User: The target is D-lactate dehydratase from Agaricomycetes.

Target sequence: MFPRALIFIANGTEEMEFTITYDTLVRAGISCTSAFVPDKEGGPSQTSEGEGYVATCSRGVRITADTGLQSVKNDQYQDYDVVVVPGGAKGRNYLN

Starting nanobody, numbered sequentially: EVQLVESGGGVVQPGGSLRLSCAASGSILSNDIMAWYRQAPGKQRELVALITGGNRASSADSVKGRFTISRVNAKDTVYLQMNSLRPEDTALYYCYMIRLRGGIISEYWGQGTLVTVSS

Here is the predicted structure of the unmutated complex.
Amino acid sequence: MFPRALIFIANGTEEMEFTITYDTLVRAGISCTSAFVPDKEGGPSQTSEGEGYVATCSRGVRITADTGLQSVKNDQYQDYDVVVVPGGAKGRNYLN
Amino acid sequence: EVQLVESGGGVVQPGGSLRLSCAASGSILSNDIMAWYRQAPGKQRELVALITGGNRASSADSVKGRFTISRVNAKDTVYLQMNSLRPEDTALYYCYMIRLRGGIISEYWGQGTLVTVSS
């Protein structure tokens, strides 16, 4: 069984911290899933195109997450060995 | 800056056991991810075993049931217990650390310790 990581991404996330973390964990053999965190609890997807879980990071890079916060909360974060919150995330205050 | 120093490698007969140690300069933090990799001659470096800060361990299928990773944070040390050794386990074994701190991820590698399994 390969270790599993959950990495949150939100509007305002430091894109270098997110990307380097994701890349480093994958290179180490850890399976990564990214989850989008809305600006406010229960908030909708961010894109006007309806593309789902797109974060606009702190310097403008747009990154599409694999899934959304509510999906991983419904599973109660099951079976993740590592959970990461990169810097800058606007929604991080309610993740606790 | 963390330095990782492995020890415990050597020559052992098939079926034998060895225990590798990895000492970290400075503390091993609760969120550090520790692992052992190995590289046999002519092969790519491969993950052998990994342990998280919550002591959740995993290992490669090729060593499952034979190798056990453990950590004792109070001693700043990670171990790899290797049992039922086979000639194909012959390799240079590296200690490895991932540190997640303040949104920054850092990687540290040891110099390696040689394990030779031969009759």

Advisor: All structures and outcomes here are computational predictions, with no experimental check.

User: What does Tyr96Ile/Gly103Asp do in the binder's CDR3?

Advisor: Predicted binding is greatly reduced. Originally, Tyr96 rests against target Ala28, and Gly103 grazes target Glu17 and Thr21. The mutant cannot be placed reliably, so explanations are tentative: isoleucine may not reach Ala28, or aspartate may repel Glu17.

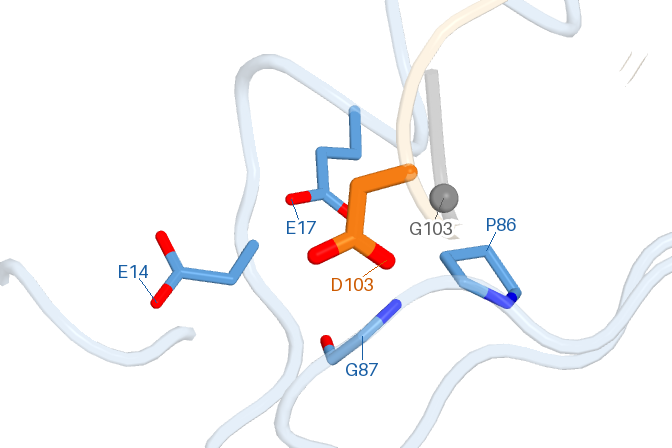
Gly103Asp overlaid on the starting pose near target Glu14 and Glu17, with the old residue gray, the new orange and the target's blue. Here and below, any dashes link polar atoms that lie close in one sampled model; the description keeps to bonds found in a majority of the models.

User: And Leu100His/Glu107Asp, in the same loop?

Advisor: Computed binding goes down sharply, with no dependable pose. In the baseline, Leu100 skims target Thr21, Val82 and Val84, while Glu107 lies against target Thr24. Histidine may be too polar for the valines, or aspartate too short.

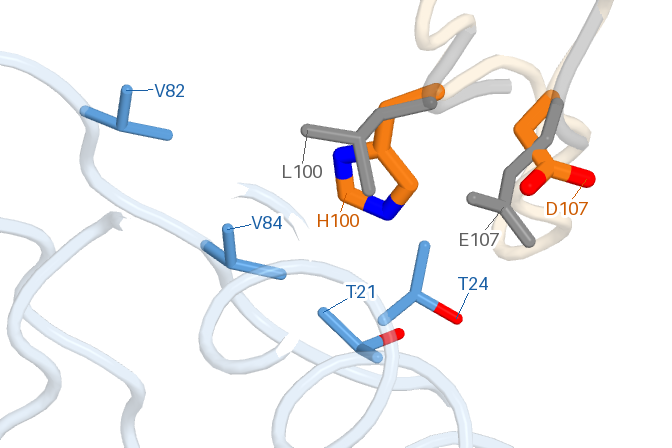
Leu100His/Glu107Asp superimposed on the baseline pose, with target Thr21, Thr24, Val82 and Val84.

User: What about Leu50Pro/Arg56His in CDR2?

Advisor: Predicted binding is improved, making this the baseline. Pro50 keeps leucine's contact with target Ile30 and trades target Pro3 for Gly29. His56 replaces arginine's salt bridge to target Asp81 with a hydrogen bond and also meets target Met1, Phe2 and Pro3.

Binder Thr52 now engages target Asp81 and Val82, and framework Leu47 reaches target Ala28, although binder Ile105 leaves target Ile20 and Leu25. The more compact pair may let CDR2 settle closer.

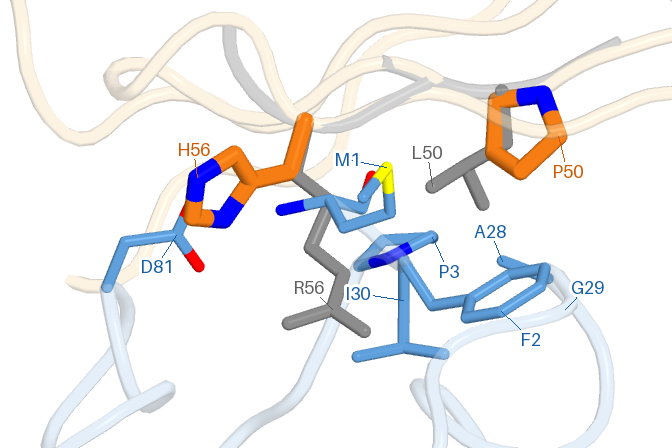
Leu50Pro/Arg56His, with the old binder overlaid on the new pose, near target Met1, Pro3, Ile30 and Asp81.

User: How does Thr52Asn/Gly102Trp fare?

Advisor: It greatly reduces predicted binding, leaving the pose uncertain. Thr52 normally hydrogen-bonds to target Asp81 while touching target Pro3 and Val82, and the backbone of Gly102 in CDR3 bonds to target Lys90. Asparagine may fit that niche poorly, or tryptophan may distort the loop.

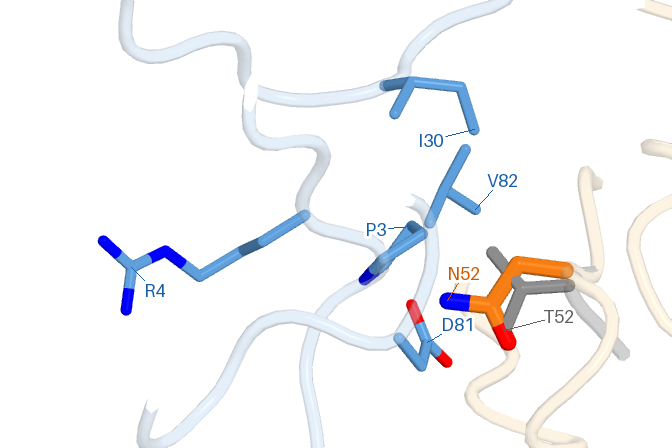
Thr52Asn placed on the baseline pose among target Pro3, Asp81 and Val82.

User: What comes of Leu100Ile/Ile105Thr in CDR3?

Advisor: Computed binding goes up, and both mutations are kept. Ile100 retains target Val84 and adds Leu25. Thr105 stays against target Thr24 and turns a nonpolar contact with target Thr21 into a hydrogen bond. Matching greasy and polar neighbors this way may outweigh the loss of backbone bonds from binder Ala57 to target Met1 and binder Gly102 to target Lys90.

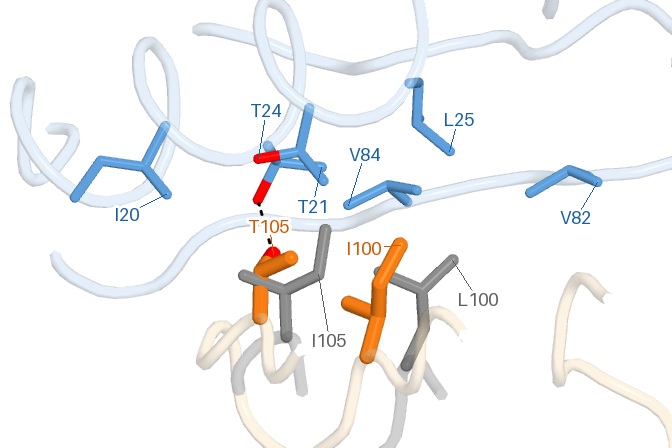
Leu100Ile/Ile105Thr beside target Thr21, Thr24, Leu25 and Val84.

User: And the round with Ser58Gly/Glu107Leu?

Advisor: Predicted binding is reduced. Ser58 in CDR2 leans on target Phe2, whereas glycine only brushes target Pro3. Leu107 meets target Thr24 just as glutamate does. Losing Phe2 is a plausible cause, though the mutations are not tested separately.

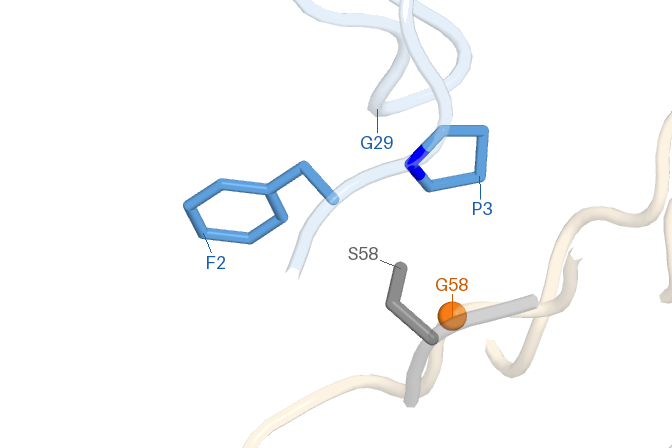
Ser58Gly near target Phe2 and Pro3.

User: What happens with Ile100Phe/Gly103Arg?

Advisor: Computed binding goes down. Phe100 keeps target Leu25 and Val84 and adds Val82, while Arg103 presses against target Gly87, which glycine scarcely reaches. These added contacts do not explain the decline.

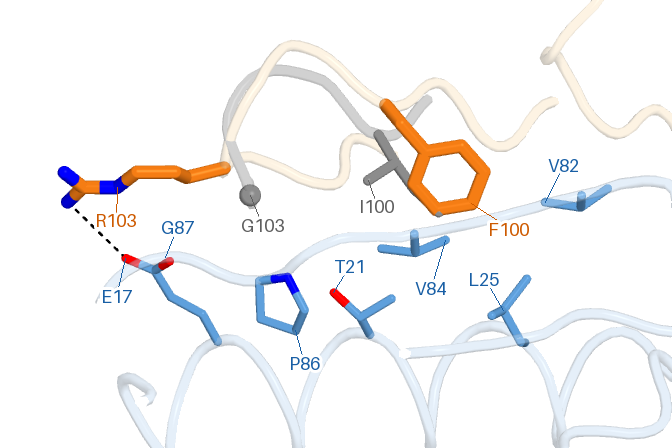
Ile100Phe/Gly103Arg with target Leu25, Val82, Val84 and Gly87.

User: How about Tyr96Trp/Gly102His?

Advisor: There is a large drop in predicted binding. Trp96 sits more fully against target Thr24 and Ala28 than tyrosine, and His102, like glycine, hardly meets target Glu17. However, binder Ile100 loses target Leu25, and binder Thr105 and Glu107 lose their packing against Thr24. The added bulk may displace the rest of CDR3.

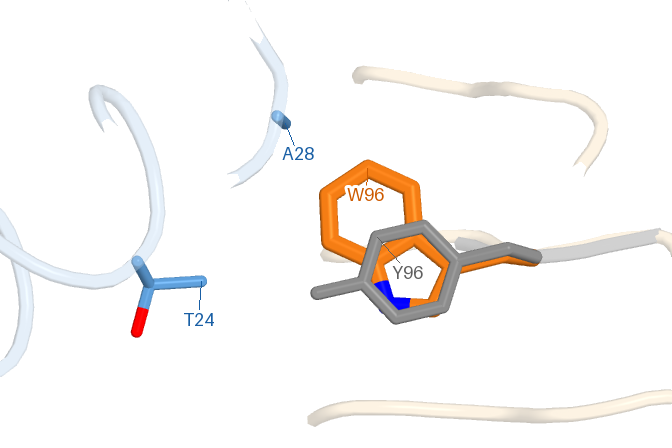
Tyr96Trp next to target Thr24 and Ala28.

User: What does Thr52Asp/Ile100Asp give?

Advisor: Computed binding goes down steeply, and no trustworthy pose emerges. Judging from the baseline, Asp52 would put a negative charge where threonine bonds to target Asp81, and Asp100 would bury another against target Leu25 and Val84. Either could be costly.

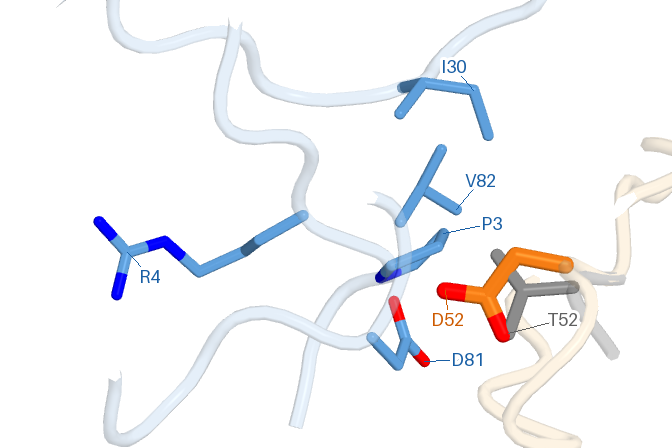
Thr52Asp overlaid on the baseline pose near target Pro3, Asp81 and Val82.

User: And Pro50Trp/Ser58Gly?

Advisor: Predicted binding is much reduced. Trp50 leaves proline's partner, target Ile30, for target Phe2, Pro3, Asp81 and the Met1 backbone, while Gly58 loses Phe2. The binder shifts, gaining some contacts but breaking its Thr52 bond to the Asp81 side chain and its Leu47 contact with target Ala28. Tryptophan may be too large for the earlier arrangement.

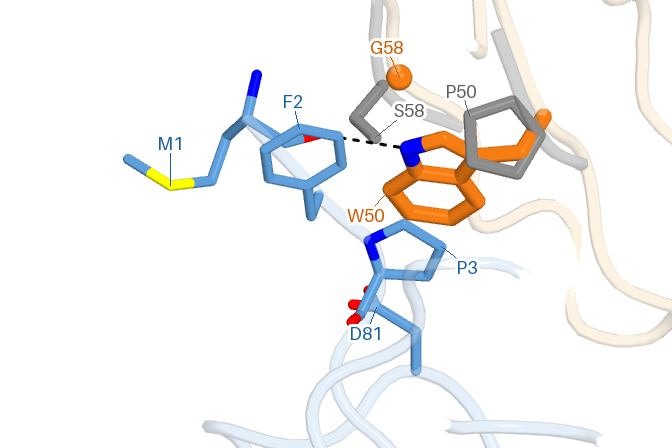
Pro50Trp/Ser58Gly, with the old binder superimposed on the new pose, beside target Met1, Phe2, Pro3 and Asp81.

User: What is the result of Gly54Ala/Ile98Trp?

Advisor: Computed binding falls a long way, with no reliable placement. In the baseline, Gly54 in CDR2 just reaches target Asp81, and Ile98 in CDR3 nestles against Thr24 and Leu25 on the target helix. Tryptophan could crowd that helix, though alanine might also strain CDR2.

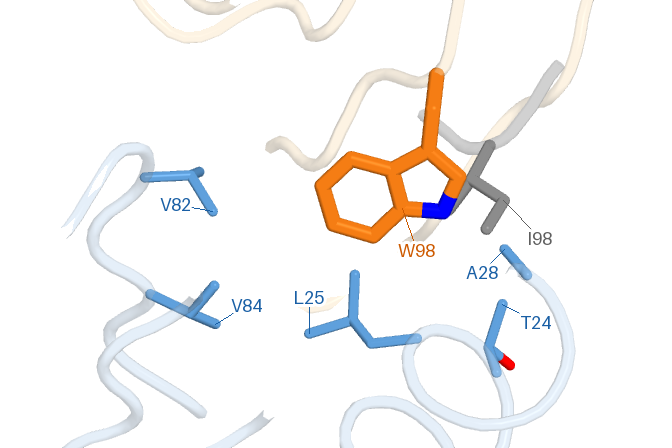
Ile98Trp with target Thr24, Leu25 and Ala28.

User: How does Ile33Val/Gly54His turn out?

Advisor: It improves predicted binding and becomes the baseline. Unlike glycine, His54 lies against target Asp81 and hydrogen-bonds to it. Val33 in CDR1 keeps target Ile30 but releases Val82, which binder Asn31 takes up while bonding to the target Val83 backbone. Binder Ala57 also regains its backbone bond to target Met1. The gain may reflect better support for Asp81, room for CDR1 to settle, or both.

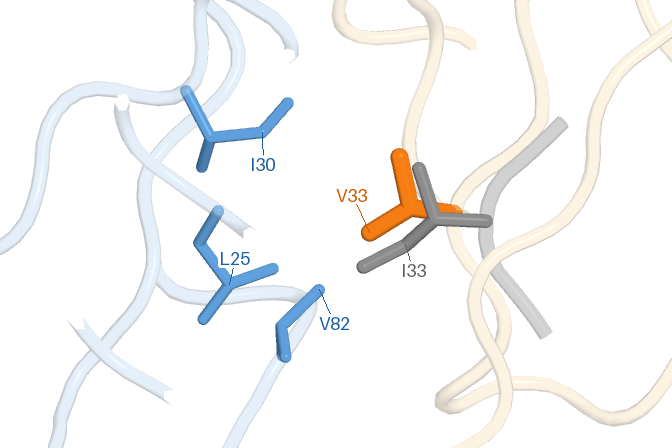
Ile33Val among target Leu25, Ile30 and Val82.

User: What about Pro50Leu/Ile98Val?

Advisor: Predicted binding is sharply reduced. Leu50 keeps target Ile30 but swaps Gly29 for Pro3, and the shorter Val98 loses target Leu25. Binder Asn31 and Thr52 also leave target Val82, and binder Leu47 leaves target Ala28, suggesting a looser fit across the interface.

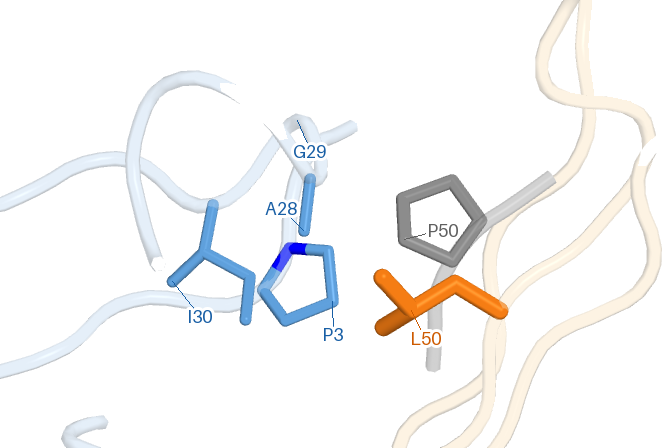
Pro50Leu near target Pro3, Gly29 and Ile30.

User: And Ser58Pro/Thr105Gln?

Advisor: Computed binding goes down by a wide margin. Pro58 adds target Pro3 to Phe2, but neighboring binder Ala57 loses its backbone bond to target Met1. Gln105 spreads over target Ile20, Thr21 and Thr24 without threonine's hydrogen bond. The extra packing apparently cannot replace those bonds.

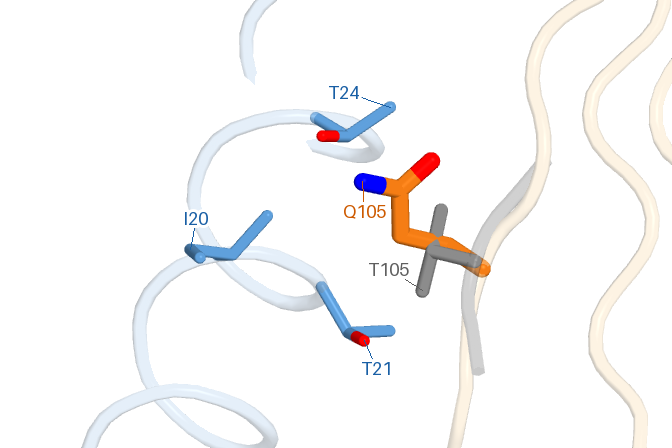
Thr105Gln beside target Ile20, Thr21 and Thr24.

User: How does the His56Asn/Ile98Leu round go?

Advisor: The pair reduces predicted binding. Asn56 preserves histidine's contacts with target Met1 and Asp81, and Leu98 still meets target Thr24 and Leu25. The cost may be indirect: binder His54 no longer rests against Asp81, and binder Thr105 loses Thr24 and its bond to target Thr21, which binder Gly103 takes over.

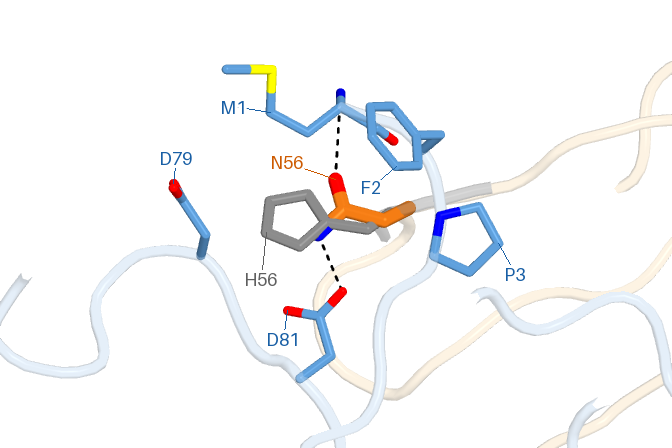
His56Asn with target Met1, Asp79 and Asp81.

User: What does Thr52Ser/Thr105Ile do?

Advisor: Computed binding goes down. Ser52 still bonds to target Asp81 but, lacking threonine's methyl group, loses target Pro3 and Val82. Ile105 touches target Thr21 and Thr24 but has no hydroxyl for bonding. Each replacement seems to do only part of threonine's job.

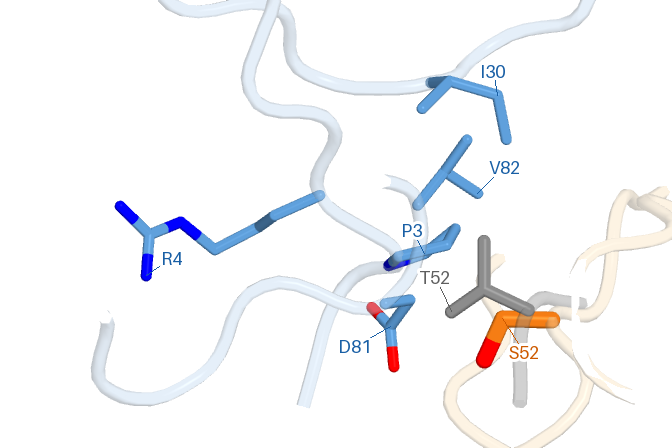
Thr52Ser among target Pro3, Asp81 and Val82.

User: And Asn31Asp/Thr105Ile?

Advisor: Here predicted binding is reduced. Asp31 loses the bond to the target Val83 backbone and only grazes Val82, perhaps because aspartate lacks asparagine's hydrogen-bond donor. Ile105 again forfeits the bond to target Thr21, which makes it a suspect in both rounds without isolating it.

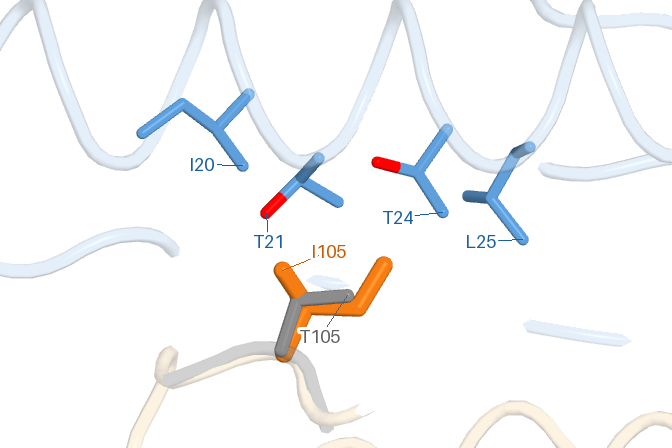
Thr105Ile near target Thr21, Thr24 and Leu25.

User: What happens with His56Arg/Ala57Pro?

Advisor: The mutations lower computed binding. Arg56 forms salt bridges with target Asp79 and Asp81 but leaves target Met1. Pro57, which has no backbone amide hydrogen, loses alanine's bond to Met1. Binder Thr52 and His54 also lose their bonds to the Asp81 side chain, though His54 finds its backbone. The salt bridges apparently do not compensate.

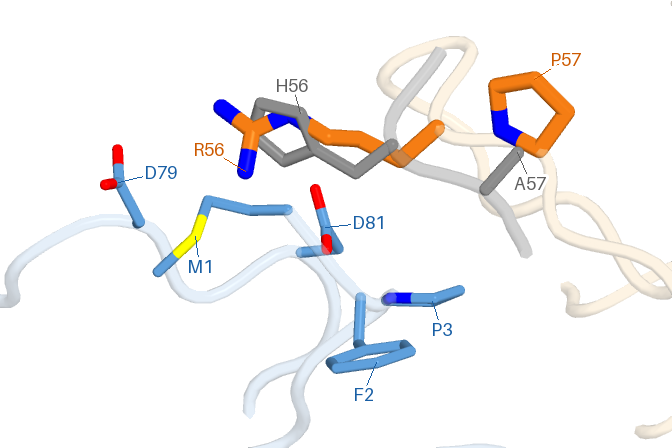
His56Arg/Ala57Pro beside target Met1, Asp79 and Asp81.

User: Which design comes out best overall?

Advisor: The one carrying Ile33Val/Leu50Pro/Gly54His/Arg56His/Leu100Ile/Ile105Thr. Its predicted binding is greatly improved over the start, and its interface is modelled with confidence.

Final sequence: EVQLVESGGGVVQPGGSLRLSCAASGSILSNDVMAWYRQAPGKQRELVAPITGHNHASSADSVKGRFTISRVNAKDTVYLQMNSLRPEDTALYYCYMIRIRGGITSEYWGQGTLVTVSS

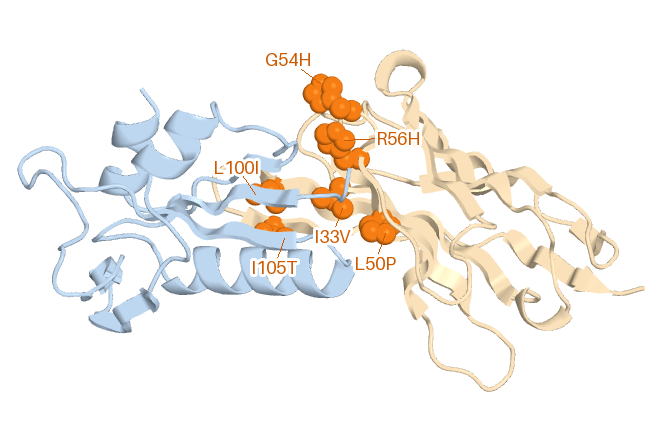
The whole final complex, with the target pale blue, the binder pale orange and the side chains that differ from the start as orange spheres.

User: What does this target want from a binder?

Advisor: The predictions favor surrounding target Asp81 with hydrogen-bonding side chains, here binder Thr52, His54 and His56. Nearby, they favor compact Val33 and Pro50 against target Ile30, Asn31 bonding to the target Val83 backbone, Ala57 pairing backbones with target Met1, and Ser58 against target Phe2.

Along the target helix, they favor medium-sized hydrophobic side chains, binder Ile98 and Ile100, at target Leu25, and a small hydroxyl-bearing one, Thr105, at target Thr21. Binder Leu47 and Glu107 add support at target Ala28 and Thr24, respectively.

Because the mutations come in pairs, these individual preferences are inferences. The predictions argue against aspartate at binder positions 31, 52 and 100, tryptophan at 50, 96 and 98, proline at 57 and 58, and trading established hydrogen bonds for extra packing or salt bridges.